# Mutating a minibinder against a bacterial nitroreductase

The target is oxygen-insensitive NAD(P)H nitroreductase, also called dihydropteridine reductase.

Target sequence: MNLSELLHKRRSTRHYDASIAIERDELTRLLNAACRAPSGNNAQPWRFLIITETALREKLLPVAYNQQQILTASAIVLLLADCRAYQRDNLARIHQEGFENGCFSAEVRDFLTEAAVGFYASLDNAETDKALMLDCGLWAMSFMLAAEDAGWNTVPMSGYQPAALRELLALPPHYLDVMLIAIGKGSKEGHRSLRRPAESLVGWNALPTPD

Starting binder: GDDDDDEDDKEKLKEFLKILNAFFFGPYLDLEDKAEKAEKIIDILKKAKNPKKILKQALKYYKNKLKNSKNYPEKVKKLIKNRIKVLEKMLKKV

Every structure and effect described here comes from computer prediction, not from measurement.

## 1. Positions 31 and 75

The first mutant changes leucine 31 to tyrosine and lysine 75 to glutamine. Leu31, in binder helix 2, grazes the target's Asn42, His95 and Leu112, while Lys75, in helix 4, forms a salt bridge with Glu127. When both mutations are introduced, predicted binding improves, and this mutant becomes the incumbent, the best design so far.

Tyr31 rests against the target's Asn41, Asn42, His95 and Phe104 and hydrogen-bonds to His95. Gln75 makes no lasting contact. A ring with a polar tip plausibly suits this partly polar site, though the mutations are not tested separately.

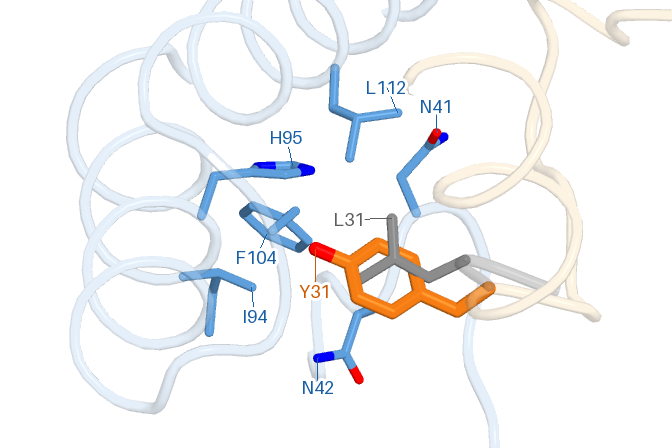
Leucine 31 to tyrosine near the target's Asn41, Asn42, His95 and Phe104, with the old side chain gray, the new one orange and target residues blue. Only one of the repeated predictions is pictured each time, with dashes for its possible hydrogen bonds; the text goes by what most predictions agree on, which may be fewer bonds.

## 2. Positions 41 and 89

Next come isoleucine 41 to leucine and lysine 89 to isoleucine. Ile41, in helix 2, touches the target's Phe111. Lys89, in helix 4, pairs with the target's Glu114 but lies near its positively charged Arg88. The binder with these mutations roughly matches the incumbent in predicted binding, and neither is kept.

Leu41 still touches Phe111, and Ile89 lies against Glu114. Losing an attraction and a repulsion together may cancel out.

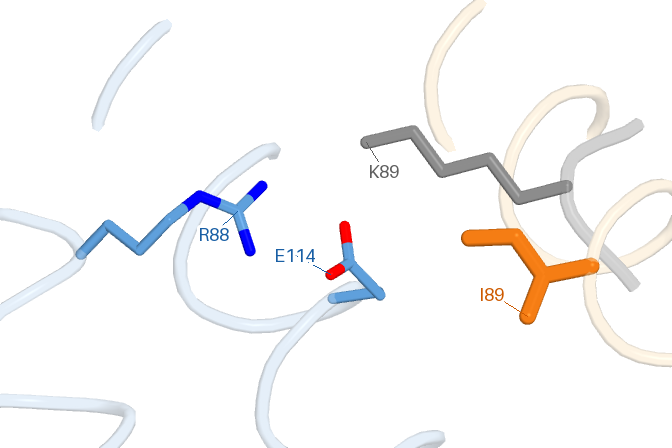
Lysine 89 to isoleucine beside the target's Arg88 and Glu114.

## 3. Position 23

This mutant changes phenylalanine 23 to tyrosine in helix 1, where the ring contacts the target's Phe111, Leu112 and Ala115. Predicted binding is improved, and Tyr23 is carried forward.

Tyr23 keeps the same partners. Elsewhere, binder Tyr28 gains contacts with the target's Gly40, Phe119 and Tyr120, while binder Pro27 leaves Phe119 and Lys34 loses its hydrogen bond to Asn41. The added hydroxyl may act indirectly, by shifting how the binder sits.

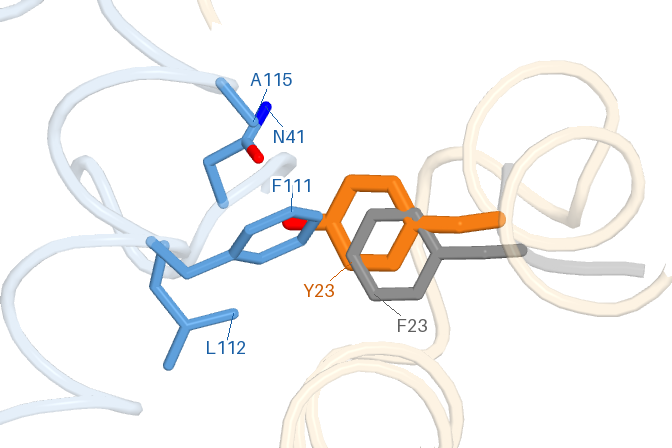
Phenylalanine 23 to tyrosine near the target's Phe111, Leu112 and Ala115.

## 4. Positions 29 and 42

The mutations are leucine 29 to glutamate and isoleucine 42 to valine. Leu29, in a loop, touches the target's Ser39 and Leu138; Ile42, in helix 2, touches Glu107 and Val108. This variant loses predicted affinity and is dropped.

Glu29 finds no stable partner, Val42 reaches only Glu107, and contacts shift around binder residues 24 to 28. Reduced hydrophobic packing at either site could be responsible.

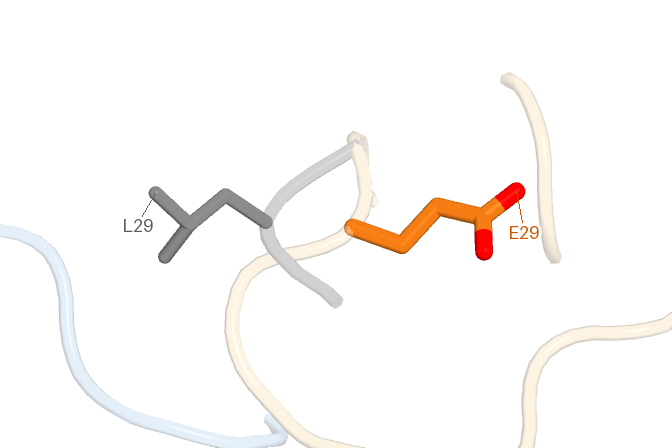
Leucine 29 to glutamate, with the old binder laid onto the new pose and no target residue near enough to draw.

## 5. Position 36

Here the mutation is glutamate 36 to glycine, at a helix 2 position with no lasting target contact. When it is introduced, modelled binding holds about steady, and the incumbent stays.

Gly36 makes no contact either. Glycine tends to destabilize helices, but no such cost is apparent here.

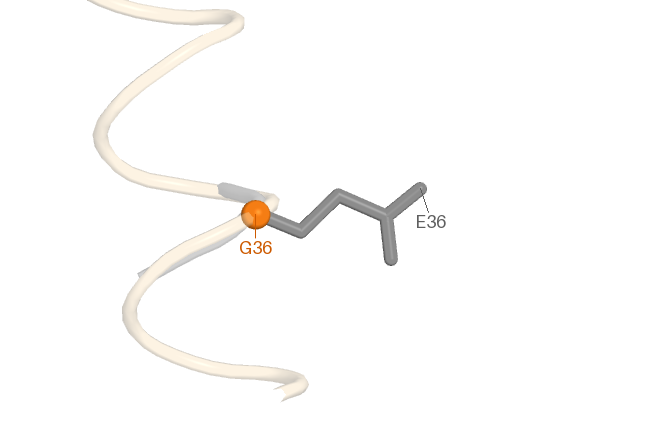
Glutamate 36 to glycine, with no target residue within drawing range.

## 6. Position 34

This mutant changes lysine 34 to phenylalanine in helix 2, where the lysine brushes the target's Asn41 and Leu112. It is predicted to underperform the incumbent and is set aside.

Phe34 settles against Leu112, but binder Tyr23 loses Leu112 and Ala115, and binder Leu20 loses Phe111. The new ring seems to displace helix 1, a cost that new contacts from the binder's loop do not offset.

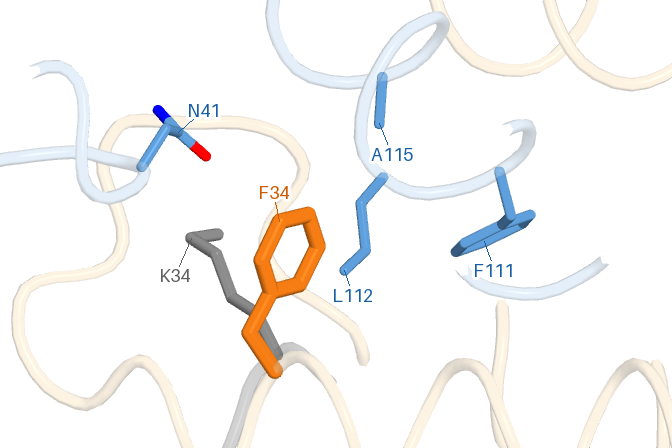
Lysine 34 to phenylalanine near the target's Asn41, Phe111, Leu112 and Ala115.

## 7. Positions 31 and 38

Both mutations fall in helix 2: tyrosine 31 to glutamine and alanine 38 to serine. Tyr31 contacts the target's Asn41, Asn42 and His95, and Ala38 sits against Phe111 and Leu112. Predicted binding is severely impaired, so the incumbent stands.

The mutant cannot be placed reliably on the target, leaving its contacts unknown. Removing the ring could be costly, as could putting a hydroxyl against a hydrophobic patch.

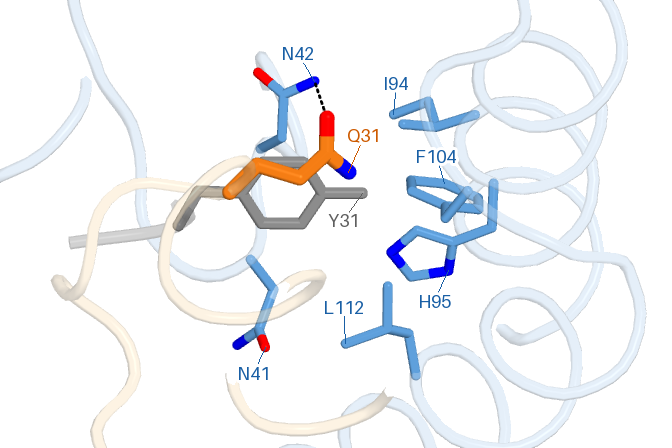
Tyrosine 31 to glutamine near the target's Asn41, Asn42, His95 and Phe104.

## 8. Positions 35 and 39

Also in helix 2 are alanine 35 to isoleucine and glutamate 39 to serine. Ala35 only skims the target's Phe104, Val108 and Leu112, while Glu39 lies against Val108. The variant gains predicted affinity and becomes the incumbent.

Ile35 packs against Phe104 in a target loop, and Ser39 hardly reaches Val108. Fuller hydrophobic packing may help, as may removing a charge beside a nonpolar residue.

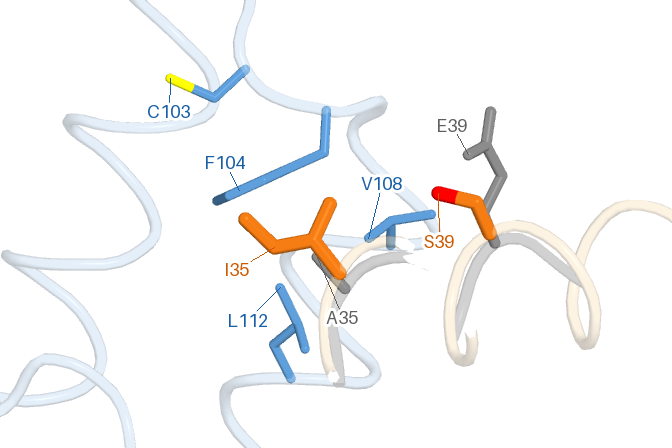
Alanine 35 to isoleucine and glutamate 39 to serine near the target's Phe104, Val108 and Leu112.

## 9. Positions 85 and 89

This mutant combines lysine 85 to arginine with lysine 89 to isoleucine in helix 4. Lys85 has no regular partner, while Lys89 pairs with the target's Glu114, close to Arg88. With both introduced, predicted binding improves, and both are kept.

Arg85 takes over the salt bridge to Glu114 and hydrogen-bonds to its backbone, although it too lies near Arg88. Ile89 rests on Glu114. Since Ile89 brought no gain alongside Leu41 in mutant 2, Arg85 or the combination may be what matters.

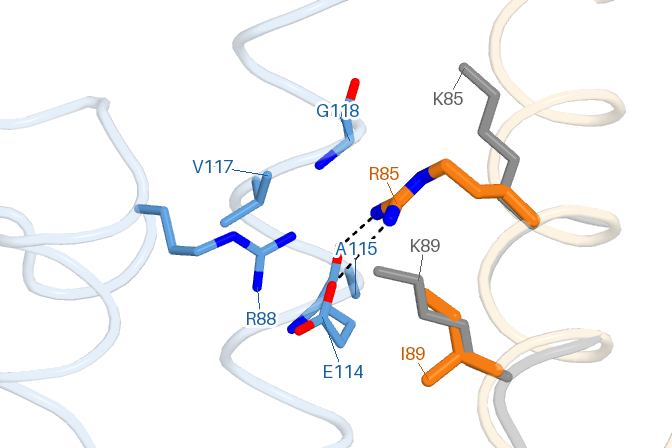
Lysine 85 to arginine and lysine 89 to isoleucine around the target's Arg88 and Glu114.

## 10. Positions 35 and 89

The mutations are isoleucine 35 to leucine and isoleucine 89 to arginine, at positions touching the target's Phe104 and Glu114, respectively. This binder falls far short of the incumbent in predicted binding and is discarded.

Leu35 contacts Phe104 and Leu112, and Arg89 forms a salt bridge with Glu114. With binder Arg85 already present, another positive charge near the target's Arg88 may be too much. Leucine's different branching could also contribute.

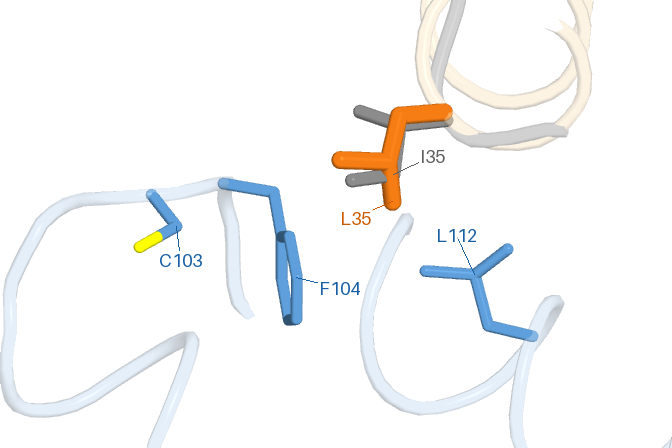
Isoleucine 35 to leucine near the target's Cys103, Phe104 and Leu112.

## 11. Positions 42 and 82

Next are isoleucine 42 to arginine and asparagine 82 to tyrosine. Ile42 touches the target's Glu107 and Val108. Asn82, in helix 4, hydrogen-bonds to the target backbone at Ala115 and lies against Gly118. Computed binding is heavily impaired, and neither mutation is retained.

No trustworthy arrangement of the complex emerges. Arginine may suit Val108 poorly, or tyrosine may be too large for the close approach to Gly118.

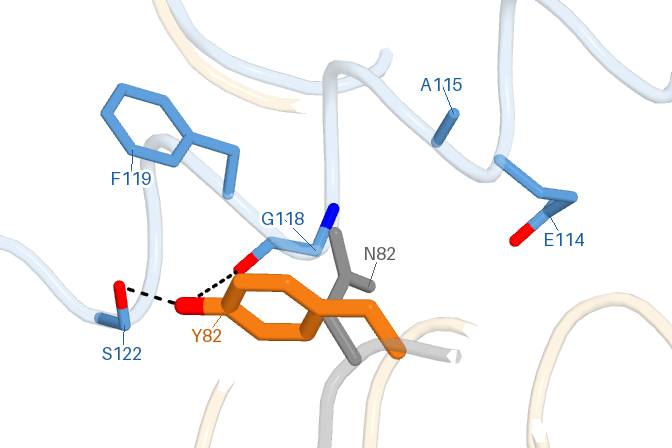
Asparagine 82 to tyrosine near the target's Ala115, Gly118 and Phe119.

## 12. Positions 25 and 83

This mutant changes phenylalanine 25 to leucine and arginine 83 to valine, in helices 1 and 4. Neither original residue consistently touches the target. The variant gains predicted affinity and takes over as incumbent.

The new residues also lack stable contacts. Binder Lys34 regains its hydrogen bond to Asn41 and binder Leu79 meets Phe119, while binder Tyr28 loses Gly40, Phe119 and Tyr120. These shifts do not clearly explain the gain.

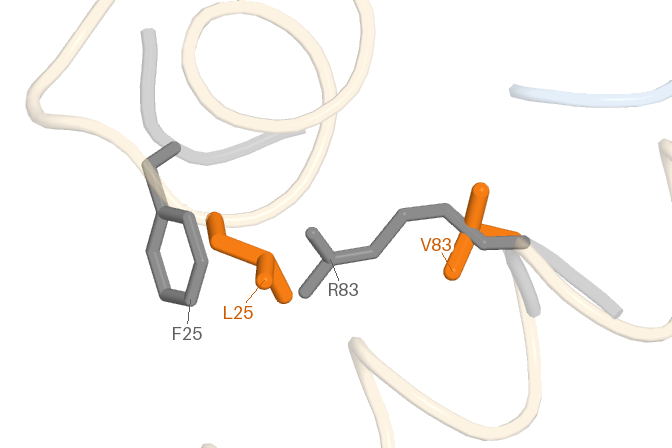
Phenylalanine 25 to leucine and arginine 83 to valine, with no target residue close enough to show.

## 13. Position 82

The mutation is asparagine 82 to tryptophan, replacing the residue that contacts the target's Gly118 and the backbone of Ala115. When it is introduced, predicted binding declines sharply, so Asn82 stays.

Trp82 keeps the hydrogen bond and touches Ala115, Gly118 and Phe119. However, binder Lys78 loses the target's Ser122, and binder Tyr23 loses Leu112. Glycine lets a partner helix come very close, and a bulky ring probably wedges the surfaces apart. That would also fit the tyrosine in mutant 11.

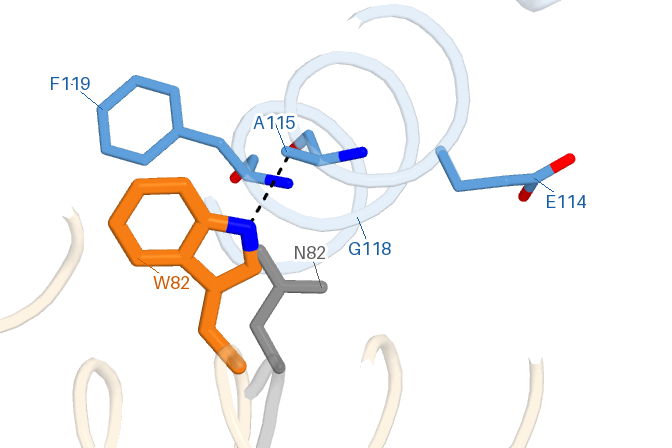
Asparagine 82 to tryptophan against the target's Ala115, Gly118 and Phe119.

## 14. Positions 70 and 79

This mutant pairs lysine 70 to glycine with leucine 79 to asparagine. Lys70, in a loop, has no lasting target contact; Leu79, in helix 4, touches the target's Phe119. The binder is predicted to roughly match the incumbent, which remains in place.

Gly70 finds no partner and Asn79 only grazes Phe119, suggesting that this contact contributes little.

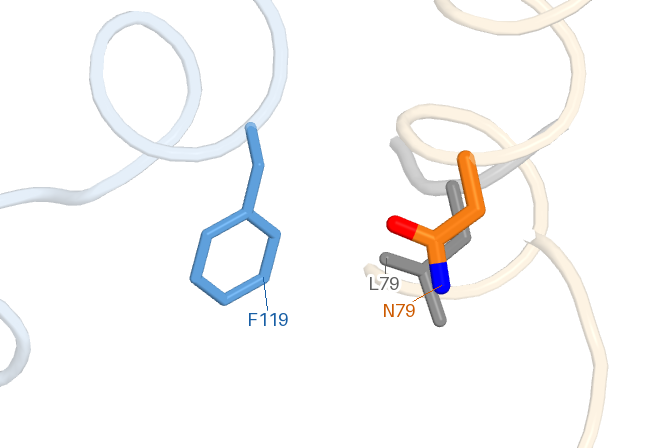
Leucine 79 to asparagine beside the target's Phe119.

## 15. Positions 31 and 79

The mutations are tyrosine 31 to lysine and leucine 79 to methionine. Tyr31 contacts the target's Asn41, Asn42 and His95, and Leu79 contacts Phe119. Predicted binding is greatly impaired, and the incumbent is unchanged.

Met79 still meets Phe119, but Lys31 merely brushes Asn42. Losing the tyrosine's packing and hydrogen bond is the likelier cause, consistent with mutants 1 and 7.

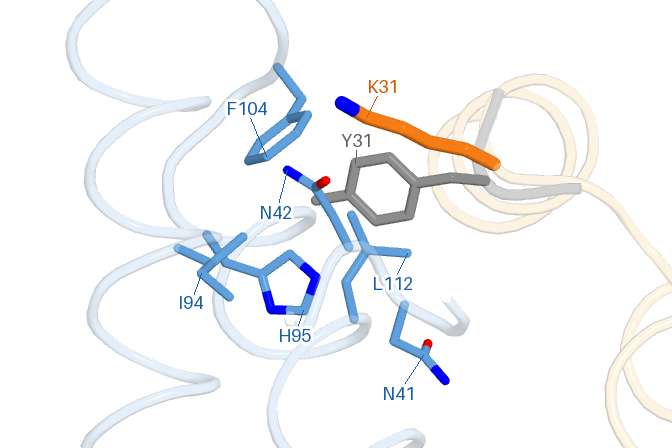
Tyrosine 31 to lysine near the target's Asn41, Asn42 and His95.

## What the target wants

The best design is mutant 12, which also carries the mutations of mutants 1, 3, 8 and 9. It is predicted to bind far better than the starting binder, with a confidently modelled interface.

Final binder: GDDDDDEDDKEKLKEFLKILNAYFLGPYLDYEDKIEKASKIIDILKKAKNPKKILKQALKYYKNKLKNSKNYPEQVKKLIKNVIRVLEIMLKKV

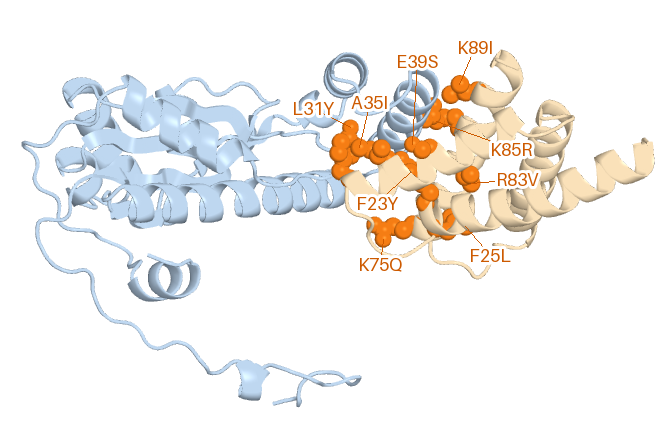
The final complex, with the target pale blue, the binder pale orange and side chains that differ from the start as orange spheres.

The predictions favor a largely hydrophobic cover for the target's Phe111, Leu112 and Ala115, supplied by binder Leu20, Tyr23, Phe24, Ala38, Ile41, Val86 and Met90. Beside it, they favor isoleucine at binder positions 35 and 42, against the target's Phe104 and Val108. Binder position 31 does best with tyrosine, which both packs and hydrogen-bonds at the target's His95, and position 82 with a compact asparagine opposite Gly118.

Around this core, the favored design sets positive side chains against the target's acids: Lys46 with Glu107, Lys78 with Glu127, Arg85 with Glu114 and Lys93 with Asp110.

The models argue against bulky rings at binder positions 34 and 82. More tentatively, since these mutations come in pairs, they disfavor replacing Tyr31, making positions 29 or 38 polar, shortening or charging position 42, and adding arginine at 89 beside Arg85. An extra contact appears to be of little use when it unseats the neighboring ones.